# A nanobody against a eumalacostracan SAM domain-containing protein

A surface that mixes charged, polar and hydrophobic groups poses a problem of compensation, because a binder must repay each polar group for the water it displaces. The site considered here, on a SAM domain-containing protein from Eumalacostraca, is such a surface: its helices and loops present histidines, arginines, a lysine and an aspartate among aliphatic side chains. All structures and binding outcomes described here are computed, and none is measured in the laboratory.

Target sequence: MTMTLGVEAAQAPKTKGKLTRPKPCYLWSTADVQKWFKRHCSEYFQLYSHLLIHHDITGKALVRMTEGTLIRLGITHPEHLEAIWREILKLRLKADIQEMKEIEMSSRI

Starting nanobody sequence: QLQLVESGGGLVQAGGSMRLSCAASRNIVFAEMGWHRQAPGKQRELVAKIYDSSTDYADSVKGRFTISRDNTKNTVYLQMNSLKVEDTAVYYCAALHILSDKEYWGQGTQVTVSS

Structure prediction before any mutation:
């Protein structure tokens, strides 16, 4: 059996600012989670971003976080926990809305 | 990406003891860690697993094998006592990240129990 690996040089062009569907958060890598954390929790990035890397927190893991798992991760300061938890809840809501739009689109003939 | 490296395998006489180690390249706090084995001509089977302080063992190894973990070293151990020829297999370390459901596997280490 011959496997043909994708050629690195034939990589699709990066499309900055072009009209493409954003990657669903449950497909985010740890690097994508870092970008999200820096943008939406910028006040806490320097303090806590290493915890997300150390514990291999992908987008799938991020949307499954609870206040309890955030504490286990090492985010124990009450005001910091509340602020970060609020941003995670916003992310879940955005993901749920996007999923509902995809269900409506797929229900057409 | 979590990488797993097994060590400690080799040749041992029946009735002897051996300790396997599995070093993880990243923190394993949110990981269910396990040891699996595959003997020649047989399907891979779970030997032992551990998450937090909870352990579970295959019936064939209960009382003889002990799984443990050291989160400060990101390492999981399998202490194998009273070894039998039937324990001869390639032993694989595995990790399941309980939040992401990602699975990771080591390359395996050979354990050979001679009579």
């Amino acid at each position: 059996m011959t496997m043909t690996l994708g050629v690195e040089a034939a990589q699709a062009p990066k499309t900055k600012g072009k009209l493409t569907r954003p990657k669903p958060c449950y497909l985010w890598s740890t690097a994508d989670v870092q970008k999200w954390f820096k943008r939406h929790c910028s006040e806490y990035f320097q303090l806590y971003s290493h915890l997300l890397i150390h514990h291999d927190i992908t987008g799938k893991a991020l949307v499954r976080m609870t206040e309890g798992t955030l504490i286990r991760l090492g985010i124990t300061h009450p005001e910091h926990l509340e602020a970060i938890w609020r941003e995670i809840l916003k992310l879940r809501l955005k993901a749920d809305i996007q999923e509902m739009k995809e269900i409506e689109m797929s229900s057409r003939i | 990406q979590l990488q797993l490296v097994e060590s400690g395998g080799g040749l041992v006489q029946a009735g002897g003891s051996m300790r396997l180690s599995c070093a993880a390249s990243r923190n394993i706090v949110f990981a269910e860690m396990g040891w699996h084995r595959q003997a020649p001509g047989k399907q891979r089977e779970l030997v032992a697993k551990i998450y937090d302080s909870s352990t579970d063992y295959a019936d064939s190894v209960k009382g003889r094998f002990t799984i443990s973990r050291d989160n400060t070293k990101n390492t999981v151990y399998l202490q194998m006592n009273s070894l039998k020829v039937e324990d001869t297999a390639v032993y694989y370390c595995a990790a399941l990240h309980i939040l992401s459901d990602k699975e990771y596997w080591g390359q395996g280490t050979q354990v050979t129990v001679s009579s």

Residues are numbered sequentially along each chain, without an antibody numbering scheme. In the starting model, the binder's CDR1 loop reaches from target I53 and H55 to T69, R72 and L73. CDR2 meets target R72, while CDR3 lies along target H55, D56, K60, A61 and R64. Each trial modifies the working design, meaning the best design so far, and is judged against it.

## The CDR1 and CDR3 footprint

Trial 1 makes the replacement R26->P in CDR1, and the predicted interaction with the target benefits. Arginine hydrogen-bonds to the backbone of target I53, whereas proline rests against target H54, to which binder N27 now also forms a hydrogen bond. Proline restricts the backbone and may hold its neighbor in position for that bond. The replacement is carried forward.

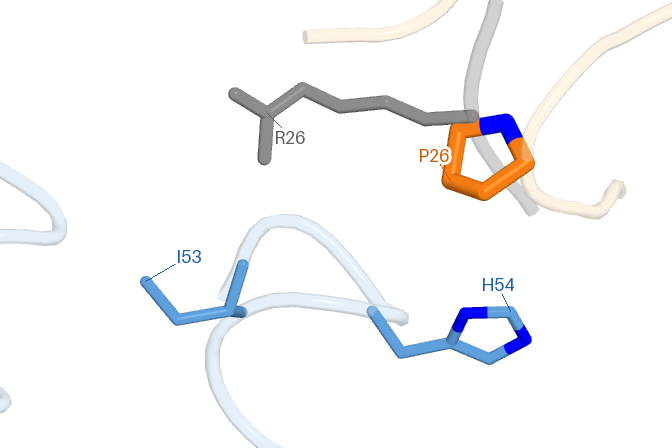
R26->P beside target I53 and H54, with the old side chain gray, the new one orange and target residues blue. Dashes in these pictures mark polar contacts in a single prediction; the description keeps to bonds found in a majority of the models.

Trial 2 introduces S100->I in CDR3, which is computed to destabilize the complex greatly. Serine only grazes target T58, K60, A61 and R64, and the isoleucine variant cannot be placed reliably on the target. A bulky, branched side chain may crowd this surface or distort the loop, although the contacts do not establish a cause. Serine stays.

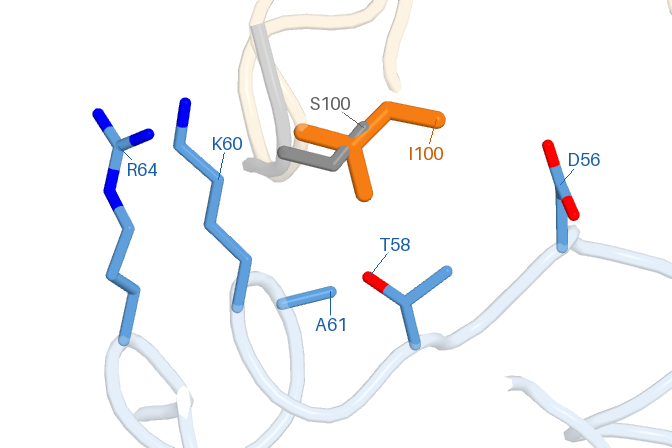
S100->I with target D56, T58, K60, A61 and R64.

Trial 3 combines F30->Y in CDR1 with Y104->V in CDR3, and the predicted change in binding is a large decrease. Binder F30 nestles among target H55, T69, R72 and L73, while binder Y104 hydrogen-bonds to target D56. The variant has no dependable binding geometry. An added hydroxyl may be costly to bury, and valine's side chain cannot hydrogen-bond, but the effects are inseparable here. Neither replacement is kept.

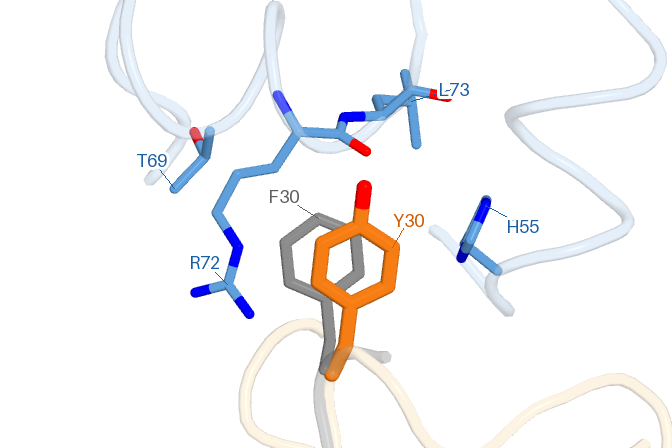
F30->Y, laid onto the earlier design's pose, with target H55, T69, R72 and L73.

Trial 4 makes L99->I in CDR3, and modelled affinity decreases relative to the working design. Leucine contacts target A61 and hydrogen-bonds through its backbone to target R64. With isoleucine the binder sits differently, touching target I57 and A61 without that bond. Since the residues are isomers, the loss probably reflects shape, as isoleucine branches closer to the backbone. Leucine is retained.

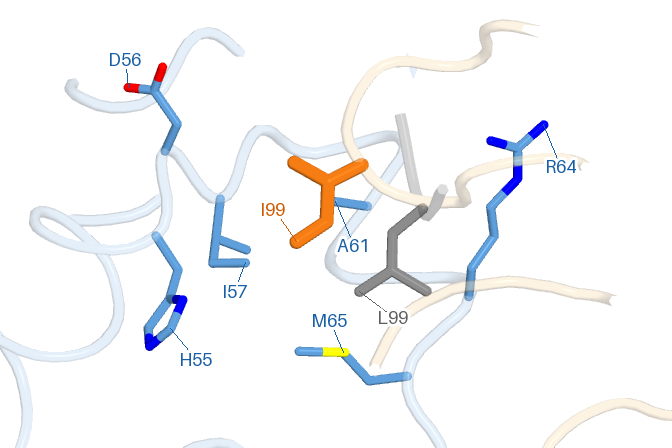
L99->I with target H55, D56, I57, A61, R64 and M65.

## Around target R72, A61 and D56

Trial 5 pairs Y51->G in CDR2 with Y104->R in CDR3, and the computed verdict on binding is favorable. The hydrogen bonds from binder Y51 to target R72 and from binder Y104 to target D56 disappear, and neither new residue keeps a lasting contact. Binder D52, however, gains a salt bridge to target R72. Removing the neighboring ring may let these opposite charges meet, but neither replacement can be credited alone. Both enter the working design.

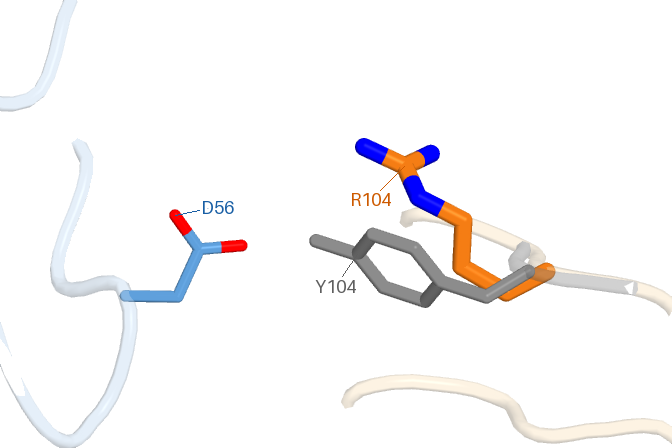
Y104->R with target D56.

Trial 6 applies L99->Y, yielding what is expected to be a much looser binder. Leucine's contact with target A61 and backbone bond to target R64 give way to an uncertain placement of the whole nanobody. The larger, rigid ring plausibly fails to fit a space that suits leucine, and the variant is set aside.

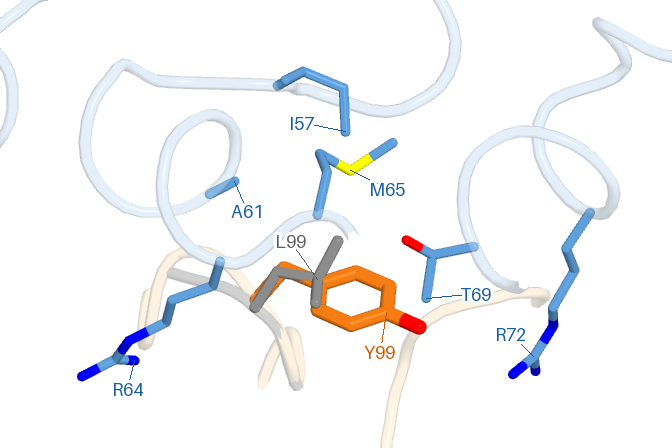
L99->Y, laid onto the earlier design's pose, with target I57, A61, R64, M65, T69 and R72.

Trial 7 introduces A31->Y in CDR1, and the modelled interaction benefits. Alanine makes no persistent contact, whereas tyrosine hydrogen-bonds to target D56. Its length and hydroxyl donor appear well suited to this acidic loop residue, which lost a tyrosine partner in trial 5. The working design now includes Y31.

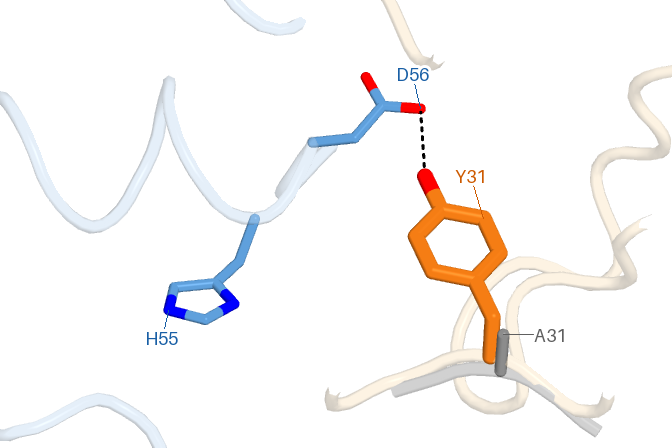
A31->Y with target H55 and D56.

Trial 8 joins L99->E and S100->V, and the predicted outcome is a strongly destabilized complex. Leucine's contacts with target A61 and R64, and serine's glancing approach beside them, have no trustworthy counterpart in the variant. Glutamate might seem suited to target K60 and R64, but it puts a charge at a hydrophobic contact, while valine repeats the branching of trial 2. Either could be responsible, and both are dropped.

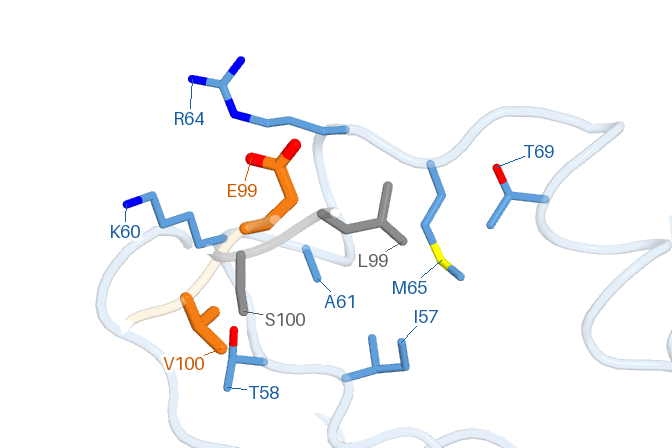
L99->E and S100->V with target I57, T58, K60, A61, R64, M65 and T69.

## The histidine edge at target H54 and H55

Trial 9 makes P26->A, and computed binding falls steeply. Alanine does not maintain proline's contact with target H54, and binder N27 loses its hydrogen bonds to target H55 and to the side chain and backbone of H54. This supports the inference that proline both supplies a contact and organizes the adjacent loop. Proline remains.

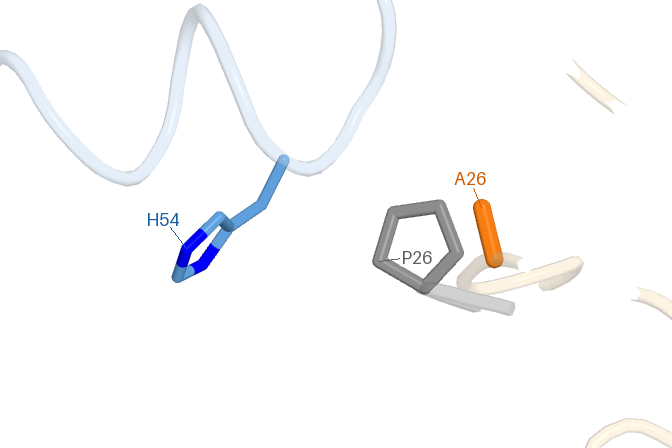
P26->A with target H54.

Trial 10 combines P26->Y and Y31->K, and predicted affinity drops far below that of the working design. The new tyrosine lies against target D56 instead of H54, while lysine merely brushes D56 where binder Y31 had a hydrogen bond. Opposite charges therefore do not guarantee a salt bridge. Binder N27 trades its earlier bonds to target H54 and H55 for a backbone-to-backbone bond with H54, and binder H97 gains packing against target D56 and a bond to its backbone. These gains apparently fail to compensate, and neither replacement is adopted.

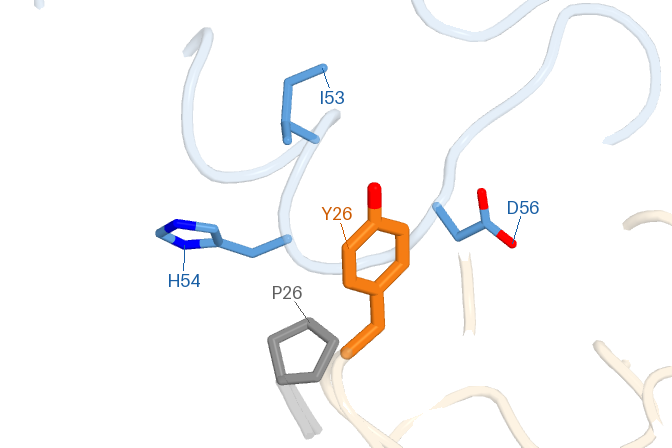
P26->Y with target I53, H54 and D56.

Trial 11 tests H97->N in CDR3, and the modelled verdict is strongly unfavorable. Histidine hydrogen-bonds to the backbone of target H55, a residue that asparagine scarcely reaches. Although asparagine can also donate a hydrogen bond, it is probably too short here. A new contact between binder L99 and target T69 does not offset the loss, so histidine stays.

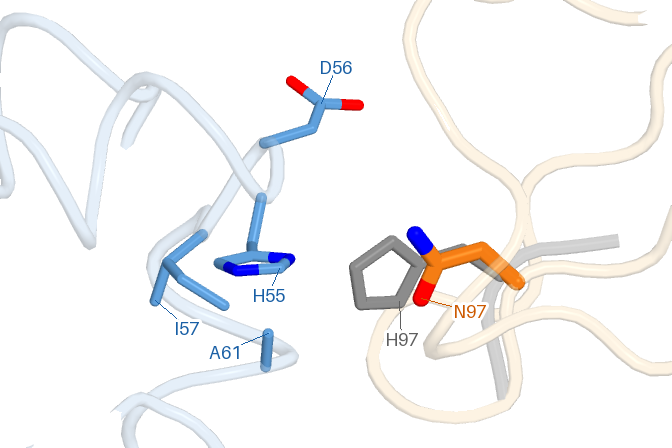
H97->N with target H55, D56, I57 and A61.

Trial 12 applies D56->Y in the binder's CDR2 together with H97->G, yielding a far looser binder in the prediction. The binder's own D56 has no stable target contact, whereas glycine removes the side chain that bonds to the backbone of target H55. No reliable arrangement of the complex emerges. Trial 11 makes the missing histidine a plausible cause without excluding the tyrosine, and both replacements are discarded.

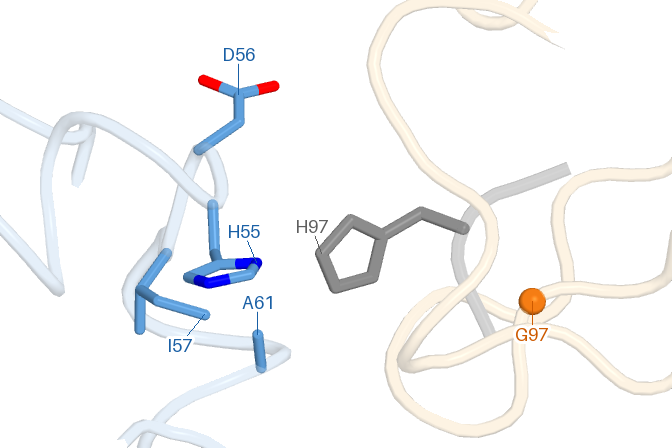
H97->G with target H55, D56, I57 and A61.

## The surface from target A61 to L73

Trial 13 makes F30->N, and the predicted interaction suffers severely. The phenyl ring spans target H55, T69, R72 and L73, and without it the binder's position becomes uncertain. A small polar amide presumably cannot replace that broad nonpolar face. The working design keeps F30.

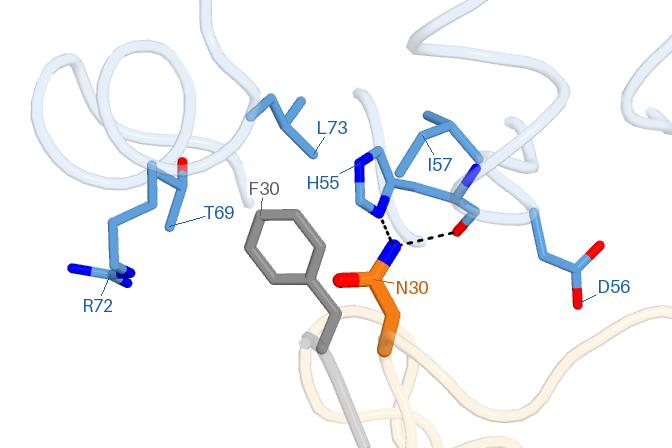
F30->N with target H55, D56, I57, T69, R72 and L73.

Trial 14 introduces D52->Q in CDR2, leaving the computed stability of the complex about unchanged. The salt bridge to target R72 becomes a packing contact with the same residue. Packing may substitute for an ion pair whose net value is reduced by the cost of shedding water, so the charge appears dispensable. With no clear gain, aspartate is retained.

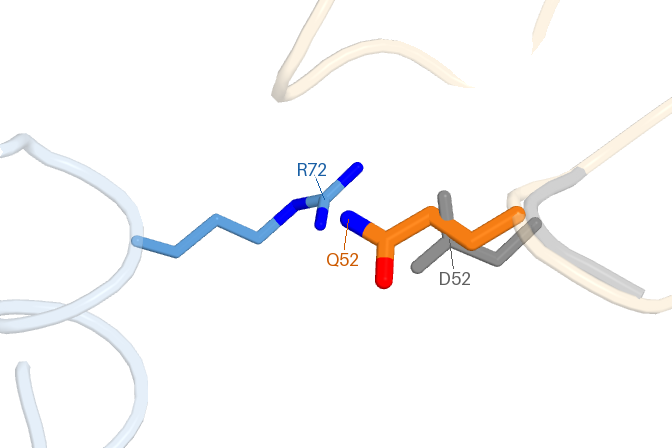
D52->Q with target R72.

Trial 15 applies L99->I to the present working design, and predicted binding shows a large decrease. This time isoleucine preserves the backbone bond to target R64 and touches target A61, R64 and T69, while binder S100 settles against target K60 and A61. However, binder F30 loses contact with target T69, and binder D101 loses its salt bridge to target K60. Added local packing seems to come at the expense of the wider interface, and leucine stays.

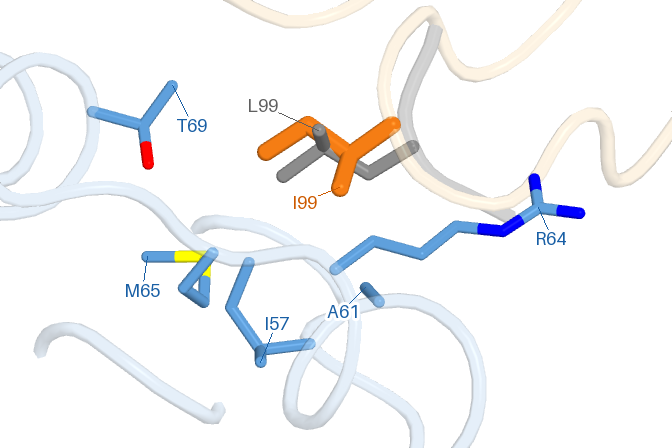
L99->I with target I57, A61, R64, M65 and T69.

Trial 16 makes I98->V in CDR3, and modelled affinity is roughly maintained. Isoleucine only skims target R64 and R72, and the smaller valine has no consistent contact, which suggests that the lost carbon contributes little. The working design is unchanged.

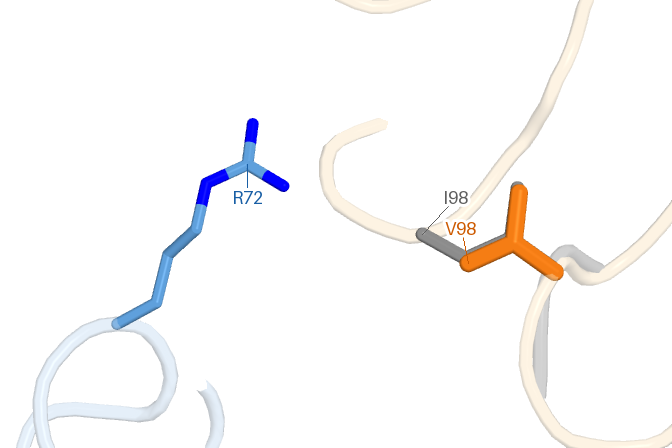
I98->V with target R72.

## The interface as a whole

The best design overall is that of trial 7, which carries R26->P, A31->Y, Y51->G and Y104->R. It is predicted to bind far better than the start, with a confidently modelled interface.

Final nanobody sequence: QLQLVESGGGLVQAGGSMRLSCAASPNIVFYEMGWHRQAPGKQRELVAKIGDSSTDYADSVKGRFTISRDNTKNTVYLQMNSLKVEDTAVYYCAALHILSDKERWGQGTQVTVSS

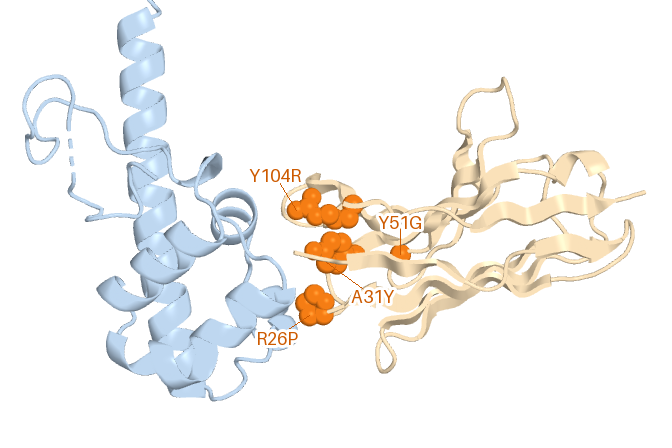
The whole final complex, with the target pale blue, the binder pale orange and side chains that differ from the start as orange spheres.

In the binder's CDR1, the predictions favor proline at 26 against target H54, alongside N27 hydrogen-bonding to target H54 and H55. They also favor a nonpolar aromatic ring at 30 and a tyrosine at 31 that reaches target D56. In CDR3, they favor histidine at 97 for the backbone of target H55, leucine at 99 against target A61, and a small serine at 100. Binder V29 contacts target H55 and R72, binder D101 pairs with target K60 and R64, and binder K102 pairs with target D56, although these positions, like N27, are never varied.

There is more latitude at binder position 52, where aspartate or glutamine serves target R72, and at 98, which accepts isoleucine or valine. Glycine at 51 and arginine at 104 are supported only as a pair. The predictions argue against shrinking the side chains at 26, 30 or 97, reshaping or enlarging the leucine at 99, and placing a branched hydrophobic residue at 100.